Interviewer: How does an antibody grip a site made mostly of loops, rich in charged and polar side chains that water already solvates well? Our example is a domain of the bovine cation-independent mannose-6-phosphate receptor.

The target is: LLCGVSDGKQRFDLSALARHSELEQNWEAVDGSQREAEKKHFFINICHRVLQTGQARGCPEDAAVCAVDKNGSKNLGRFISSPTREKGNIQLSYSDGDECGGGQKIITNITLMCKPGDLESAPVLTTSRADGCFYEFEWRTAAACVL

The starting Fv is: VH: QVQLVQSGAEVKKPGASVKVSCKAFGYTFDDYYMHWVRQAPGQGLEWVGWIQPNKGGTIYAQKFQGRVTMTRDTSISTAYMELSRLRSDDTAVYYCAREPWASYGFFDSWGQGTMVTVSS VL: DIQMTQSPSSVSASVGDRVTIACQASQYIINYLNWYQQRPGKAPQLLIYAASSLQSGVPSRFSGSGSGTDFTLTINSLQPEDFATYYCQQTWKIPHTFGGGTKLEIK

Designer: It has to replace that water with complementary polar groups and close packing. All structures and binding outcomes here are computed, not measured. Antibody residues carry VH or VL, all others are the target's, and numbering runs sequentially along each chain.

Interviewer: What happens with VH Ser103Asn + VL Lys93Gly?

Designer: VH Ser103 grazes Gln55 and Arg57, while VL Lys93 lies against Thr53 and forms a salt bridge with Glu22. The pair brings a large predicted loss. No reliable binding pose emerges, and either replacement could be responsible.

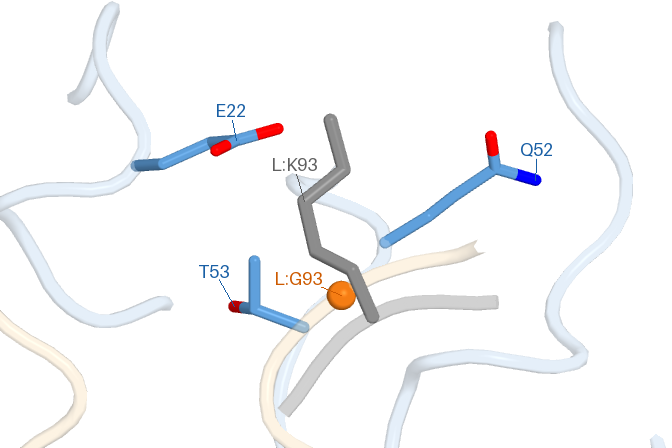
VL Lys93Gly is shown with Glu22, Gln52 and Thr53, the old side chain gray, the new residue orange and the target blue. Here and below, any dashes link polar atoms that lie close in one sampled model; the description keeps to bonds found in a majority of the models.

Interviewer: And VL Tyr32Ser + VL Lys93Gly?

Designer: VL Tyr32 rests on Gly54, and the lysine is Glu22's partner. Predicted binding is greatly reduced, with no dependable pose. Shrinking both side chains probably removes packing and charge pairing together.

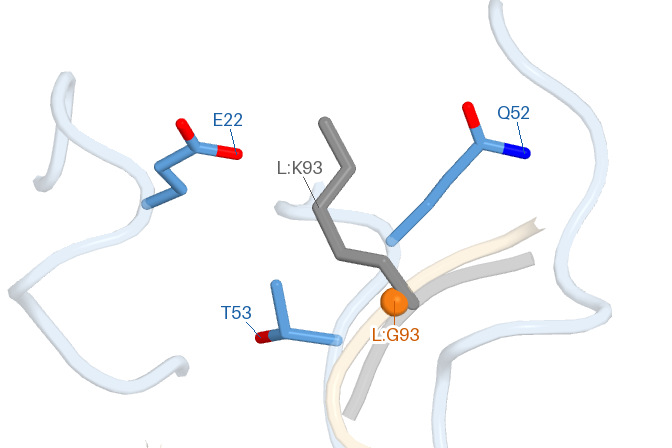
VL Lys93Gly appears beside the target's Glu22, Gln52 and Thr53.

Interviewer: What about VL Tyr32Lys + VL Lys93Gly?

Designer: The same contacts are at stake, and this is computed to be strongly unfavorable. The placement is uncertain, but a lysine at VL 32 evidently does not make up for what is removed.

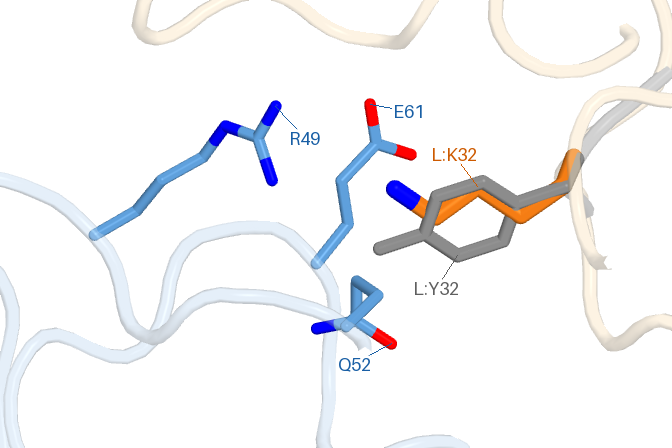
VL Tyr32Lys is drawn with Arg49, Gln52 and Glu61, the old binder overlaid on the new pose.

Interviewer: How does VH Asn54Val + VL Lys93Gly fare?

Designer: VH Asn54 hydrogen-bonds to Asn71, and VL Lys93 pairs with Glu22. The predicted loss is again large, without a trustworthy pose, so the start remains the incumbent. Valine cannot make that side-chain bond. Still, VL Lys93Gly is the common suspect in these rounds, since it removes a charge and may loosen its loop, although it never appears alone.

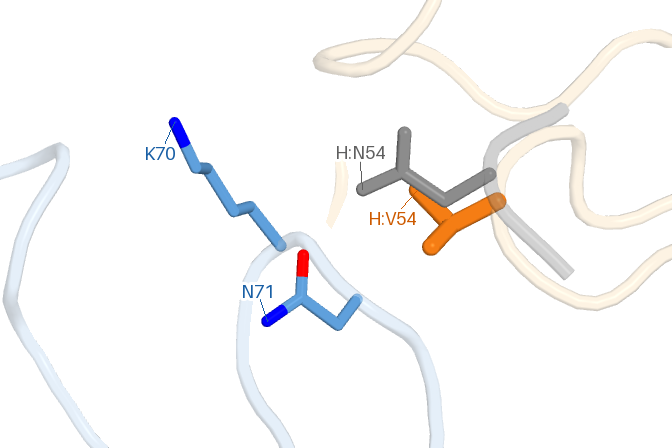
VH Asn54Val is shown with the target's Lys70 and Asn71.

Interviewer: What does VL Thr91Ala do?

Designer: This CDR-L3 threonine only brushes Gly54 and Arg57. There is a slight predicted gain, and the variant becomes the incumbent. Alanine touches both just as lightly, so the contacts do not explain the difference.

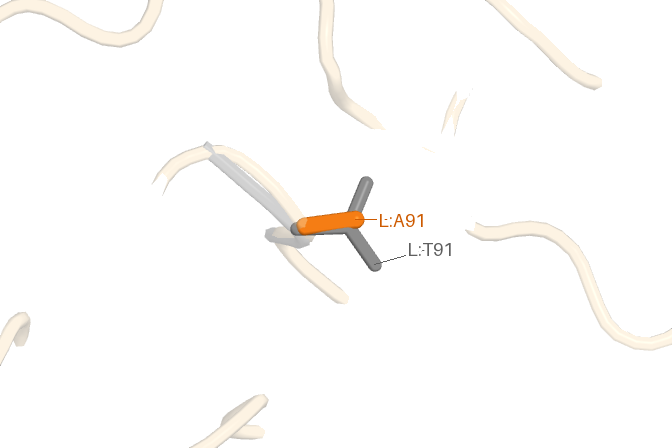
VL Thr91Ala is shown with no target residue close enough to draw.

Interviewer: And VH Ala102Thr?

Designer: The alanine, in CDR-H3, hydrogen-bonds to Gln55 through its backbone. Predicted binding is essentially unchanged, and the incumbent stays. Threonine keeps that bond, which needs no particular side chain, while VH Ile59 loses touch with Gly58.

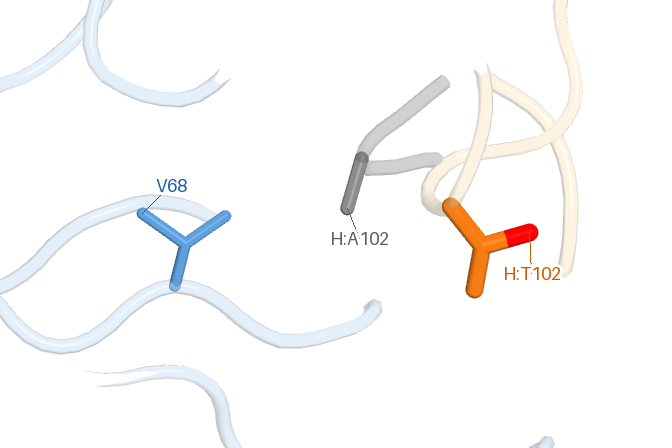
VH Ala102Thr appears with the target's Val68.

Interviewer: What comes of VH Glu99Asp?

Designer: VH Glu99, also in CDR-H3, forms a salt bridge with Arg57. The replacement is computed to be highly unfavorable and yields no convincing pose. Aspartate keeps the charge but is one methylene shorter, which suggests that the acid's reach matters.

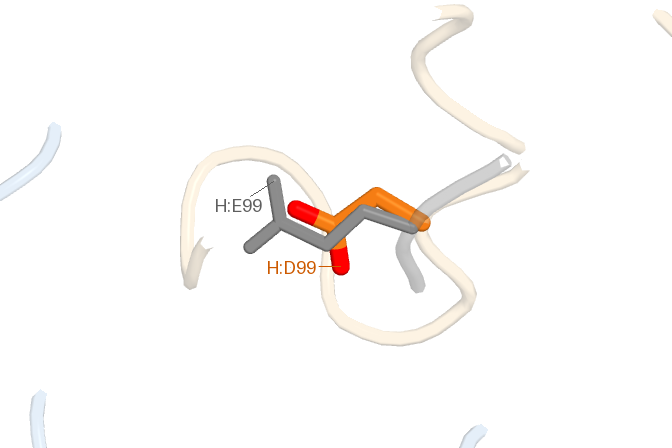
VH Glu99Asp is shown with the old binder overlaid on the new pose and no target residue near enough to draw.

Interviewer: What about VH Ala102Val?

Designer: Again, alanine offers its backbone bond to Gln55. Predicted binding stays about level, so valine is not kept. It meets His41, but the Gln55 bond goes, as does VH Trp50's contact with Arg57. Those changes may cancel.

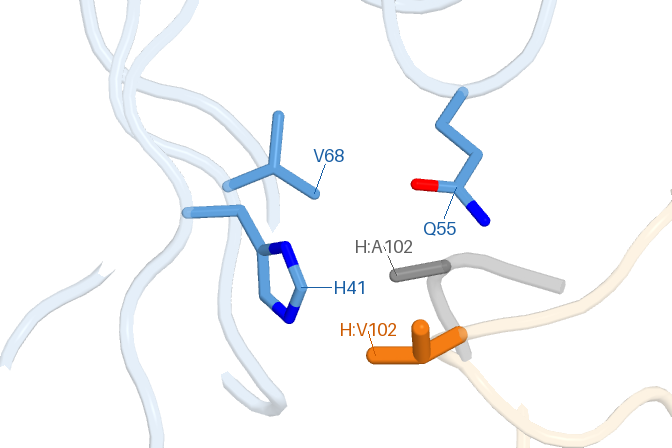
VH Ala102Val is drawn among His41, Gln55 and Val68.

Interviewer: And VH Ala102Tyr?

Designer: From that same alanine and its Gln55 bond, predicted binding is improved, giving a new incumbent. Tyrosine hydrogen-bonds to His41 and nestles against His41, Phe43 and Gln55, while VL Tyr32 gains a bond to Gln55. His41 and Phe43 lie in a strand, and a long aromatic with a polar tip probably covers them as the smaller residues cannot.

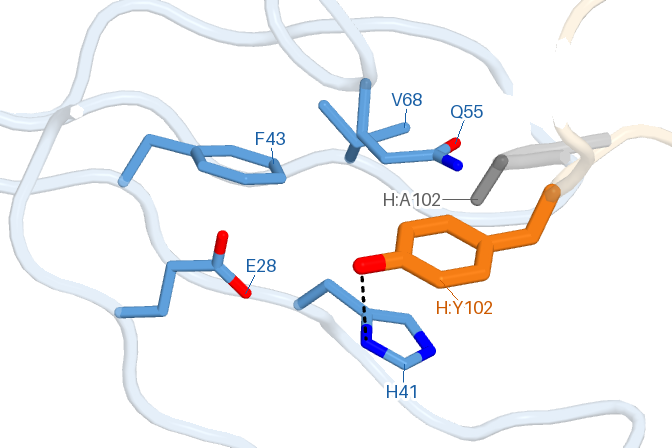
VH Ala102Tyr is shown with Glu28, His41, Phe43, Gln55 and Val68.

Interviewer: How about VH Trp101Asn + VL Tyr32Val?

Designer: VH Trp101 spreads across His41, Val68, Asp69 and Lys70, and VL Tyr32 now engages Gly54 and Gln55. A large predicted loss follows, with no settled pose. Removing two broad rings is the likely cause, though their shares cannot be separated.

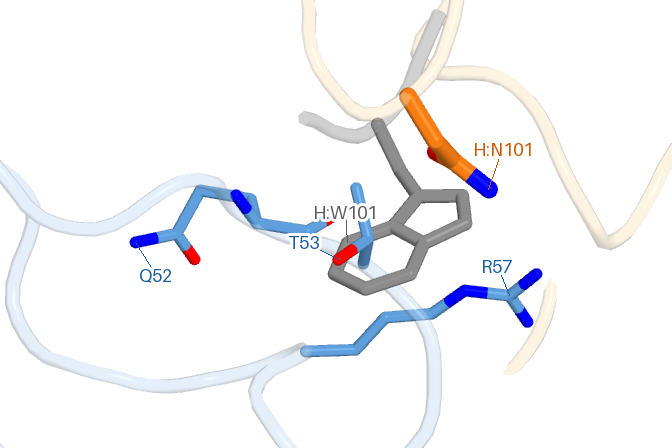
VH Trp101Asn appears with Gln52, Thr53 and Arg57, the old binder overlaid on the new pose.

Interviewer: What happens with VH Trp50Gln + VH Asn54Tyr + VL Tyr32Leu?

Designer: VH Trp50 covers Arg57 and Gly58, VH Asn54 bonds to Asn71 and the Lys70 backbone, and VL Tyr32 touches Gly54 and bonds to Gln55. Predicted binding is sharply reduced. The glutamine finds no lasting contact, while the new tyrosine and leucine merely lean on Asn71 and Gly54, respectively.

Elsewhere, VL His96 loses its bond to Arg57, and VH Lys55 leaves Asn71 and sits near the like-charged Lys74. A new bond from VL Gln27 to Glu22 apparently cannot offset all that.

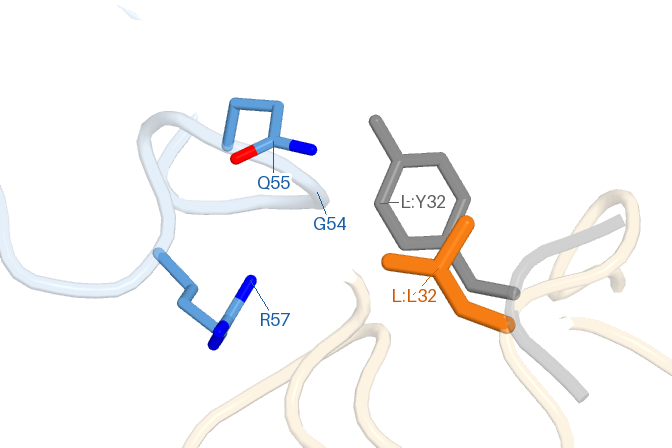
VL Tyr32Leu is drawn with Gly54, Gln55 and Arg57.

Interviewer: And VH Ile59Arg + VL Ile30Arg + VL His96Tyr?

Designer: VH Ile59 contacts Gly58, VL Ile30 contacts Gln25, and VL His96 lies against Arg57 and hydrogen-bonds to it. The combination is computed to be favorable and becomes the incumbent. VH Arg59 still touches Gly58 and adds bonds to the backbone of Gly58 and Cys59. VL Tyr96 preserves both interactions with Arg57, whereas VL Arg30 hardly reaches Gln25.

The VH Ser103 backbone also gains a bond to Arg57, and VL Tyr32 gains one to the Gln55 backbone. Arginine's donors suit exposed loop carbonyls, which may help, but no single replacement can take the credit.

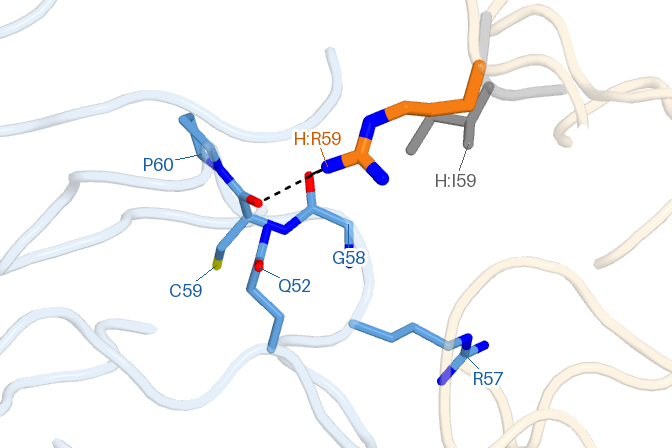
VH Ile59Arg is shown with Gln52, Arg57, Gly58, Cys59 and Pro60.

Interviewer: What does VH Gln52Leu do?

Designer: This CDR-H2 glutamine bonds to the Lys70 backbone and rests against Asn71. Predicted binding is about the same, so the incumbent stands. Leucine keeps the Asn71 contact without the bond, and VL Lys93 loses its packing against Glu22. The glutamine's bond seems dispensable.

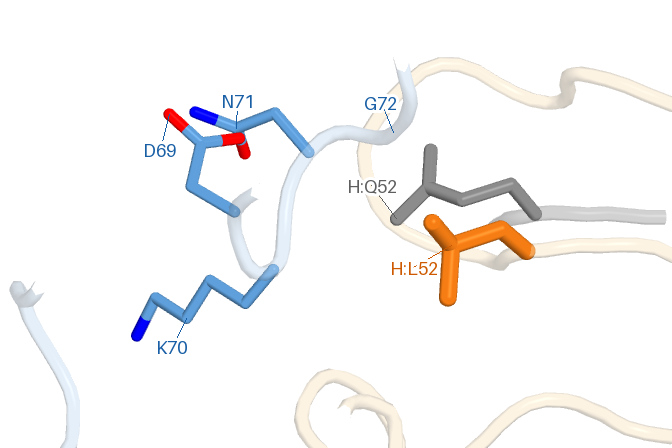
VH Gln52Leu appears with Asp69, Lys70, Asn71 and Gly72.

Interviewer: And VH Tyr33Thr?

Designer: The tyrosine, in CDR-H1, just skims Gly72. The replacement is computed to be roughly neutral and is not carried forward. Threonine makes no persistent contact. VH Gln52 and VH Asn54 lose their bonds to the Lys70 backbone, and VH Gln52 leaves Asn71, but VH Pro53 now meets Lys70, perhaps compensating.

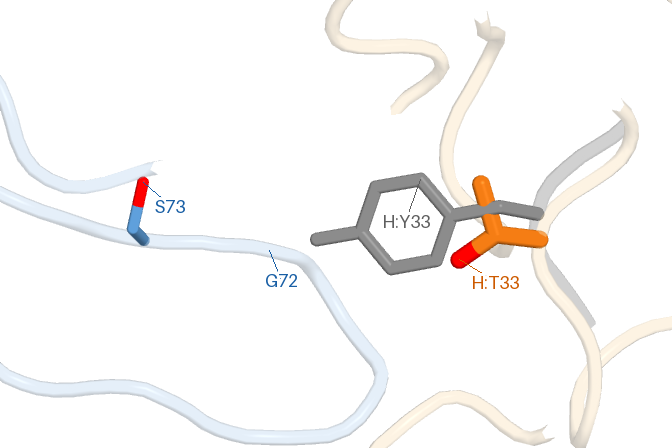
VH Tyr33Thr is drawn with the target's Gly72 and Ser73.

Interviewer: Which design ranks highest overall?

Designer: The one with VH Ile59Arg + VH Ala102Tyr + VL Ile30Arg + VL Thr91Ala + VL His96Tyr. It shows a large predicted gain over the start, and its interface is modelled with confidence.

Its sequence is: VH: QVQLVQSGAEVKKPGASVKVSCKAFGYTFDDYYMHWVRQAPGQGLEWVGWIQPNKGGTRYAQKFQGRVTMTRDTSISTAYMELSRLRSDDTAVYYCAREPWYSYGFFDSWGQGTMVTVSS VL: DIQMTQSPSSVSASVGDRVTIACQASQYIRNYLNWYQQRPGKAPQLLIYAASSLQSGVPSRFSGSGSGTDFTLTINSLQPEDFATYYCQQAWKIPYTFGGGTKLEIK

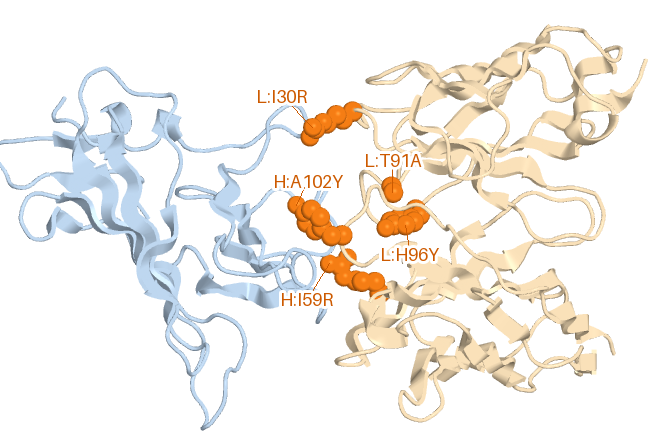
The whole final complex is shown with the target pale blue, the binder pale orange and side chains that differ from the start as orange spheres.

Interviewer: So what does this target want from a binder?

Designer: The predictions favor surrounding Arg57, with a full-length glutamate at VH 99, packing from VL Ile94 and a hydrogen-bonding ring at VL 96. They favor large aromatics around His41, namely VH Trp101 and VH Tyr102, and over Gly54, where VL Tyr32 and VL Trp92 sit.

Polar partners complete the modelled interface: VL Lys93 for Glu22, VH Asp31 for Lys70, VH Asn54 for Asn71, and VH Arg59 for the loop backbone. A small side chain is slightly preferred at VL 91, while VH 33 and VH 52 tolerate the replacements tried.

The predictions argue against shortening VH Glu99. On the less direct evidence of combined replacements, they also disfavor glycine at VL 93, losing the amide at VH 54, and stripping the rings from VH 50, VH 101 or VL 32.